The target is Transportin-1 from flowering plants (Mesangiospermae), in a stretch that may be one domain of the protein.

Target sequence: MISRLNHVHQEISPIVATVVSCLVPILQHAEGLNKSLVENSAITLGRLAWVCTELVSPHMEHFMQSWCTALSMIRDTVEKEDAFWGLCAMVRANPSGALSSLIYMCKAIASWHVRMT
Starting binder, a 66-residue minibinder and the first template: SFELKIEAIQAAKDAIRQSLEELEDDDDDDDDDDDDEEVMIELFEQAIDFLDEEEEEVREEMEAAA

Every structure and outcome here is computed, not measured, so "binding" always means a prediction.

Q: Round 1 makes two swaps on helix 1 of the binder, E7H and I16Y. In the template, E7 lies against target C88 and forms a salt bridge with target R92, while I16 rests on target L102. How is binding predicted to shift, if at all, with both swaps in place?

A: It is predicted to shift sharply downward, so the template stays as it is. The model no longer finds a dependable placement for either new residue. Losing E7's negative charge opposite R92 probably hurts, and the bulkier, more polar tyrosine may suit L102 poorly, but the two swaps come together and neither can be blamed alone.

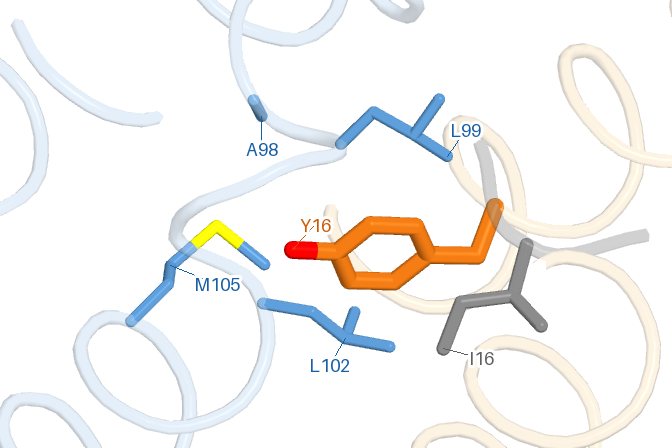
Close-up of I16Y, with the old side chain gray, the new one orange and target residues A98, L99, L102 and M105 blue. Dashes in these pictures mark polar contacts in a single prediction; the description keeps to bonds found in a majority of the models.

Q: Round 2 is a single swap, L4V, near the start of helix 1. L4 sits among target E81, F84, W85 and W112. Can the L4V variant out-bind the template, by prediction?

A: Yes, it is predicted to bind better, and V4 goes into the template. Valine is slightly smaller than leucine but just as greasy, and it keeps all four of those target neighbors. The contacts therefore show that the swap is tolerated without explaining why it gains.

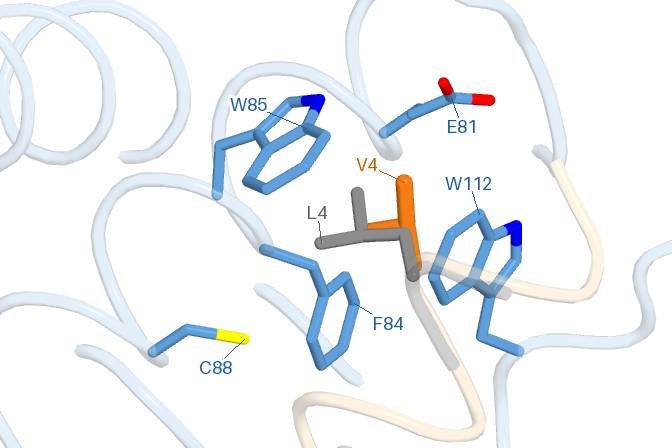
Close-up of L4V beside target residues E81, F84, W85, C88 and W112.

Q: Round 3 turns to the far end of helix 1 with D25A. D25 belongs to a long acidic run and has no steady contact with the target. Is this variant expected to keep, gain or lose binding?

A: It is expected to keep it, at about the same level, and the template is unchanged. A25 has no steady target contact either. Removing one charge from a spot that faces no target residue probably leaves the interface as it was.

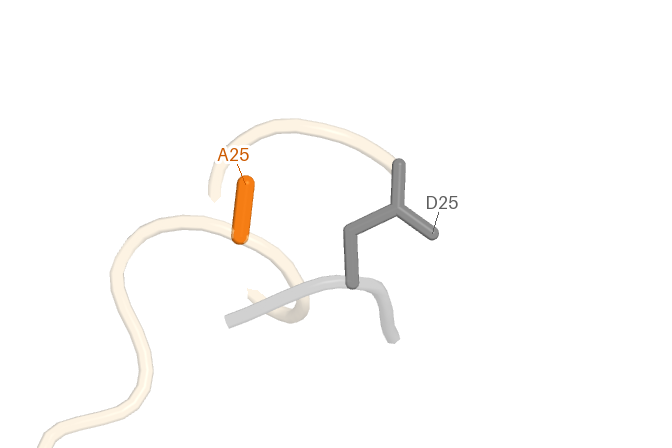
Close-up of D25A, where no target residue is near enough to be drawn.

Q: Round 4 places a proline in helix 1 with A11P. A11 is a small residue resting against target V91 and R92. Could this swap boost the binder's predicted hold on the target?

A: No, it likely reduces binding, and by a large margin. The template keeps A11. With P11 the model gives no trustworthy placement at the interface. Proline usually disrupts a helix when it falls in the middle of one, which is the likely reason here, since this is the only swap made.

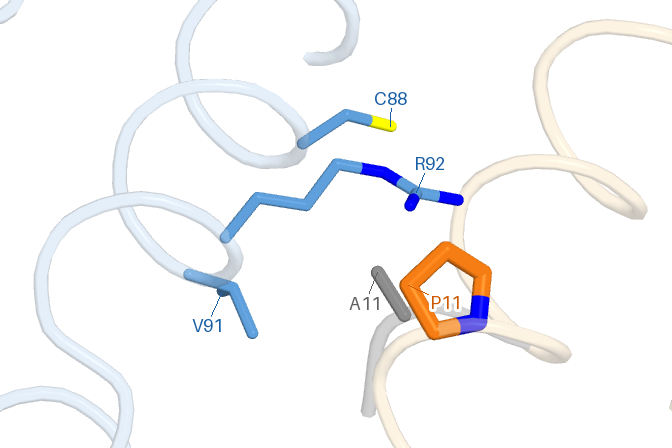
Close-up of A11P, the variant laid onto the template's pose, with target residues C88, V91 and R92.

Q: Round 5 pairs A8L on helix 1 with F44Y on helix 2. A8 reaches only target I109, and F44 lies against target L102. Does the double variant still hold onto the target as well as before?

A: Yes, and even better, according to the prediction, so L8 and Y44 both join the template. L8 now meets F84, L87, C88 and I109, while Y44 stays on L102. V4 gives up its contact with F84. The larger greasy side chain at position 8 is a plausible source of the gain, but the pair is not separated, so Y44 may also contribute.

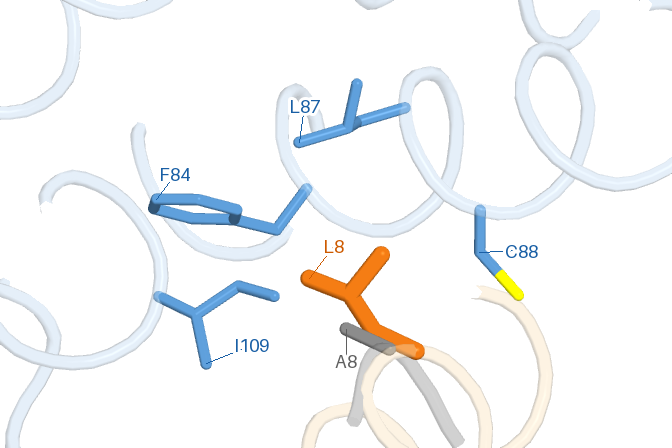
Close-up of A8L with target residues F84, L87, C88 and I109.

Q: Round 6 tries E54L on helix 2. E54 leans on target A110 and makes no salt bridge. What is the predicted verdict: tighter, looser or the same?

A: About the same, so E54 stays in the template. L54 keeps A110 and adds I109, but binder K5 loses its contact with I109, including a side-chain hydrogen bond to that residue's backbone. The greasy gain and the polar loss may roughly cancel.

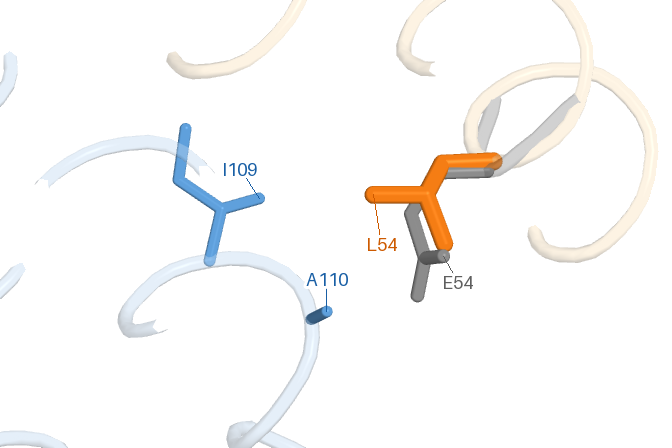
Close-up of E54L with target residues I109 and A110.

Q: Round 7 enlarges a small residue on helix 2 with A47L. A47 sits against target L102. Which way, if any, does predicted binding move?

A: It moves downward, a plain loss, and A47 stays. L47 still touches L102, so the direct contact survives. Nearby, S19 picks up target L99 while A15 lets go of it. The extra bulk of leucine possibly crowds a place that suits a small residue.

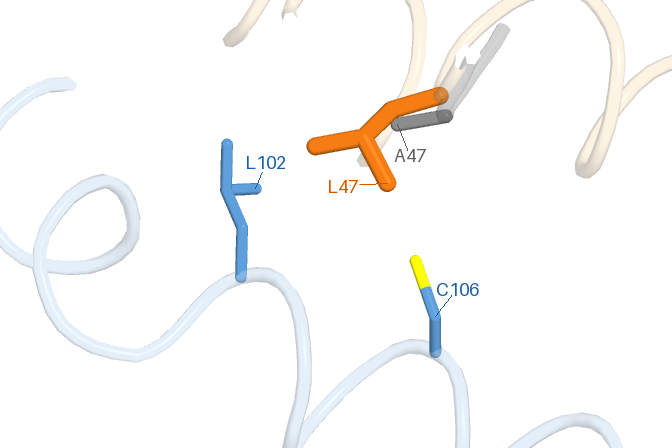
Close-up of A47L with target residues L102 and C106.

Q: Round 8 combines four swaps: F2N, L8P and I16S on helix 1, and E54D on helix 2. F2 covers target V114 and M116, L8 fills the space among F84, L87, C88 and I109, I16 touches L102, and E54 touches A110. Can this variant out-bind the template in the model?

A: No, it falls far short, and all four swaps are dropped. None of the new residues gets a reliable position on the target. Two greasy side chains become polar and a proline enters helix 1, and any of these changes could do harm. The round cannot say which one matters most.

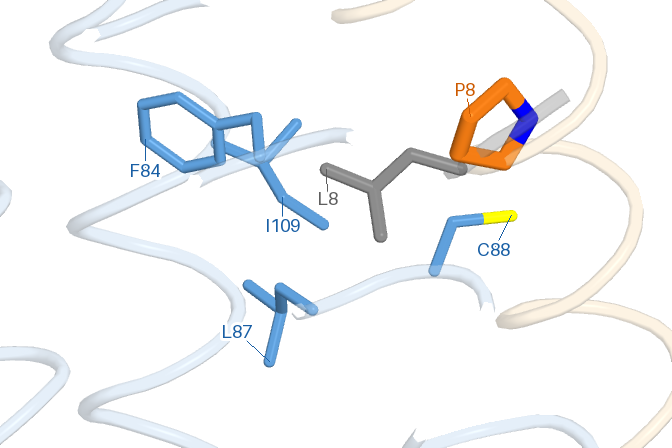
Close-up of L8P, the variant laid onto the template's pose, with target residues F84, L87, C88 and I109.

Q: Round 9 joins S1E, in the loop ahead of helix 1, with Y44W on helix 2. The backbone of S1 hydrogen-bonds to target E81, and Y44 rests on target L102. Is the pair likely to keep, gain or lose binding?

A: It is likely to lose binding, and heavily, so S1 and Y44 remain. E1 now lies against E81 and V114 without the backbone hydrogen bond, and W44 has only a marginal touch on L102. V4 regains F84, which evidently does not make up for the rest. Two negative charges close together at E1 and E81 should repel, though the tryptophan may share the blame.

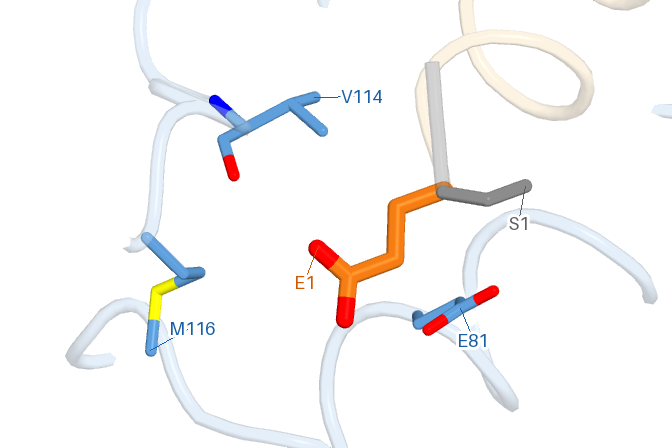
Close-up of S1E with target residues E81, V114 and M116.

Q: Round 10 returns to position 4 with V4H. In this template V4 touches target E81, W85 and W112. Could histidine there boost predicted binding?

A: No, it likely reduces binding, and the template keeps V4. H4 touches only E81. L8 and A11 move onto W85, and L8 also reaches W112, but S1 loses its backbone hydrogen bond to E81 and K5 loses its contacts with I109. A more polar ring is probably a poor match for the tryptophans that valine was covering.

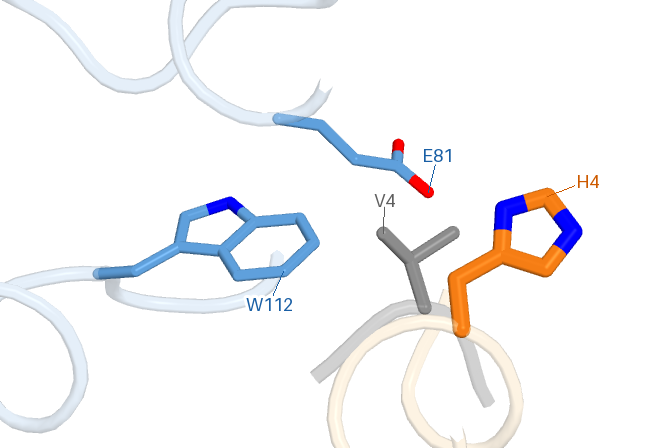
Close-up of V4H, the old binder laid onto the new pose, with target residues E81 and W112.

Q: Round 11 trims the first residue with S1G. What S1 offers the target is a hydrogen bond from its backbone to E81. Does the variant hold on as well as before?

A: Yes, about as well, by prediction, and the template stays unchanged. G1 makes the same backbone hydrogen bond to E81. Glycine lacks only the serine side chain, which the contacts suggest was doing little.

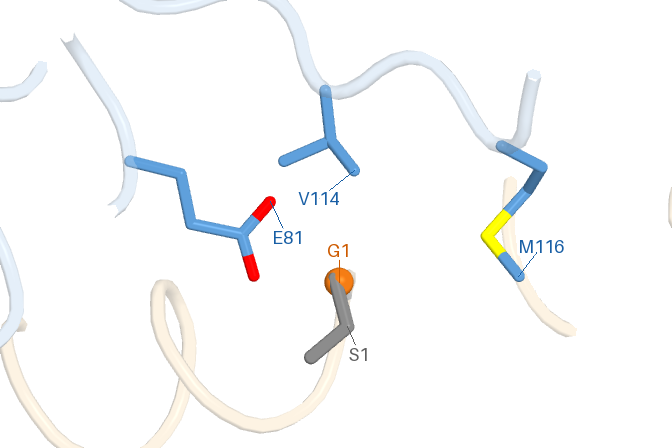
Close-up of S1G with target residues E81, V114 and M116.

Q: Round 12 goes back to helix 2 with E54Q, which removes a charge but keeps a similar size. E54 still leans on target A110. Tighter, looser or the same, by prediction?

A: About the same, and E54 stays. Q54 keeps A110, and binder L43 adds a contact with target I103. The negative charge at position 54 seems to matter little, which fits its lack of a charged partner on the target.

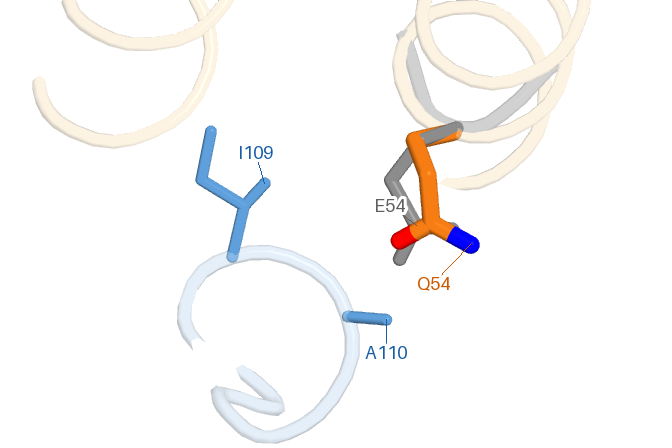
Close-up of E54Q with target residues I109 and A110.

Q: Round 13 reverses an earlier change with V4L, now that L8 and Y44 are present. V4 touches target E81, W85 and W112. How does predicted binding shift, if at all?

A: It shifts upward, and L4 enters the template. L4 covers F84, W85 and W112 and gives up E81. Leucine's extra reach onto aromatic F84 may help. Since valine was favored in the earlier template, the better choice here seems to depend on the neighboring residues.

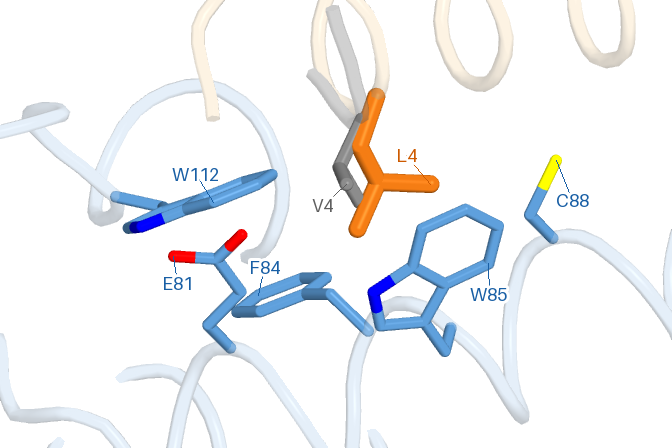
Close-up of V4L with target residues E81, F84, W85, C88 and W112.

Q: Round 14 brings four swaps: E3A, S19R and D26A on helix 1, and E54L on helix 2. E3 and D26 have no steady target contact, S19 has only a glancing one with L99, and E54 touches A110. Can this variant out-bind the template?

A: Yes, it is predicted to, and all four swaps are carried forward. R19 now lies firmly along L99, and L54 reaches I109 as well as A110, while K5 again loses its contacts with I109. The longer arginine side chain may contribute, but no single swap earns the credit. E54L alone made little difference in an earlier template.

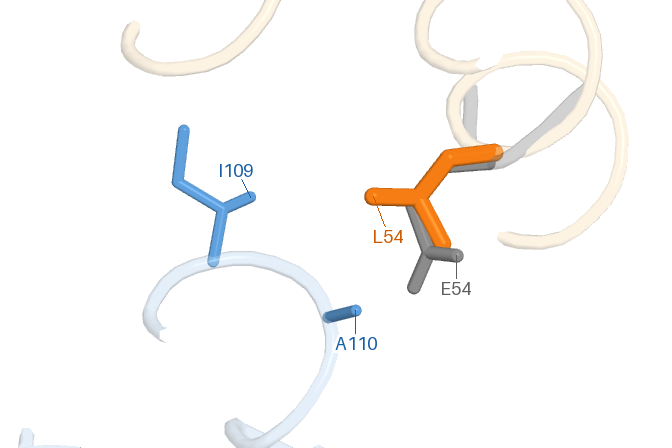
Close-up of E54L with target residues I109 and A110.

Q: Round 15 also makes four swaps: E21A on helix 1, D31S in the loop between the helices, and E37A and L54Q on helix 2. Only L54 has steady target contacts, with I109 and A110. Is binding expected to be kept, gained or lost?

A: It is expected to be kept at about the same level, and the template does not change. Q54 holds A110 but not I109, while K5 recovers its contact and hydrogen bond with I109. That exchange may balance out, and the other three positions still have no steady target contact.

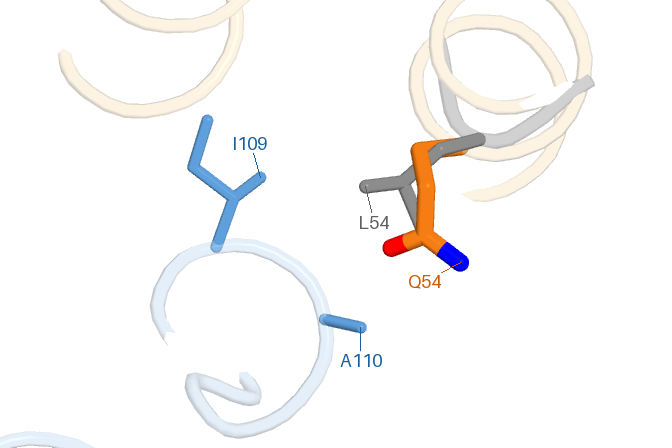
Close-up of L54Q with target residues I109 and A110.

Q: Round 16 swaps Q18R on helix 1. Q18 only grazes target P95. Could a longer, positively charged side chain strengthen predicted binding?

A: No, binding likely stays level, and Q18 is kept. R18 grazes P95 just as lightly. Proline offers no charge for arginine to pair with, which probably explains why so little changes.

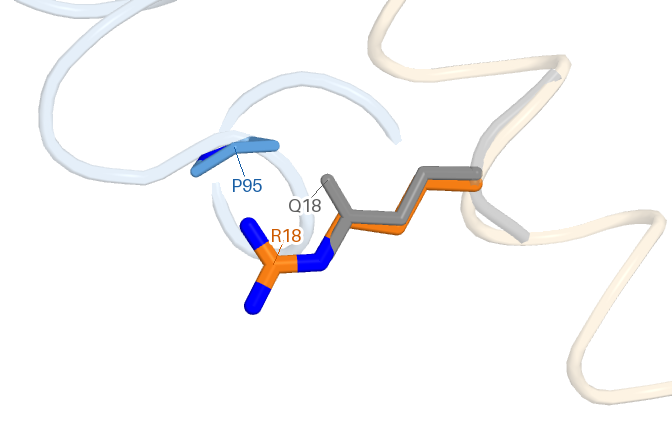
Close-up of Q18R with target residue P95.

Q: Round 17 combines A11H, I16Y and R19W on helix 1 with F50A on helix 2. A11 touches target V91 and R92, I16 touches L102, R19 lies on L99, and F50 covers C106 and A110. Does this variant hold on as well as the template?

A: No, it is predicted to hold on far less well, and all four swaps are rejected. The model cannot place the new residues with any assurance. Three side chains grow larger on one helix while a large greasy one shrinks on the other, so a poorer fit is likely, but the separate effects stay hidden.

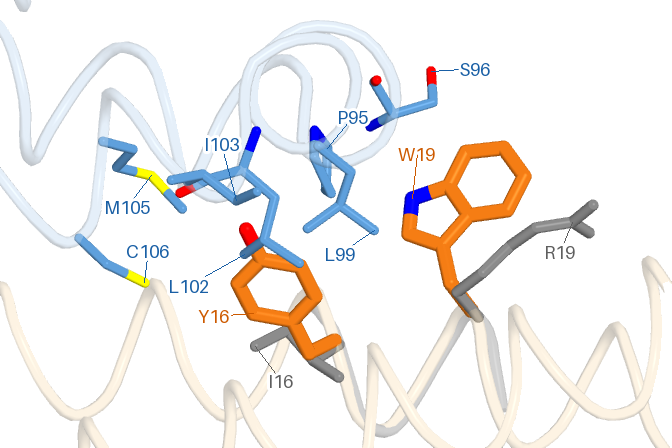
Close-up of I16Y and R19W, the variant laid onto the template's pose, with target residues P95, S96, L99, L102, I103, M105 and C106.

The template left standing is the overall best, predicted to bind far better than the starting binder. It carries E3A, A8L, S19R, D26A, F44Y and E54L, with the original L4 back in place.

Final binder: SFALKIELIQAAKDAIRQRLEELEDADDDDDDDDDDEEVMIELYEQAIDFLDELEEEVREEMEAAA

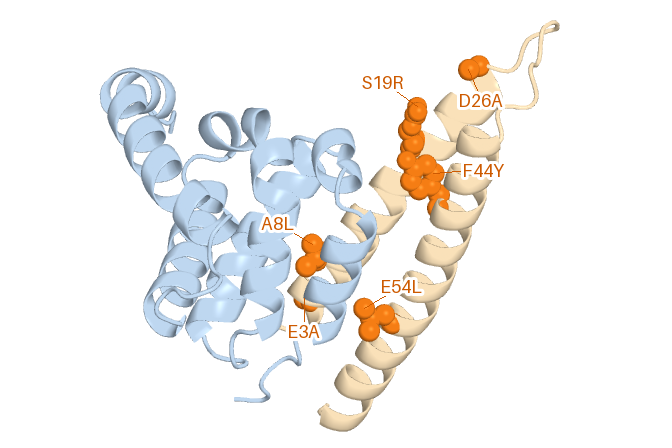
The whole final complex, with the target pale blue, the binder pale orange and the side chains that differ from the start shown as orange spheres.

What does this target want from a binder? The predictions favor a greasy strip on helix 1. Position 4 needs leucine or valine near F84, W85 and W112, and histidine does worse. Leucine at 8 looks useful among F84, L87, C88 and I109, though it arrives with Y44. F2, I16 and, on helix 2, F50 cover other greasy patches, and changes to them appear only in groups that fail.

Small residues belong at 11 and 47: proline at 11 and leucine at 47 each lose binding on their own. Near R92, negative charge makes sense. E7 and D14 both pair with it, although D14 is never tested and E7 is changed only alongside I16. At position 1, a free backbone facing E81 seems to be enough, and a glutamate there is best avoided, with the caution that it was tried together with W44. Position 54 accepts glutamate, glutamine or leucine about equally, and swaps at 18 and 25 change little.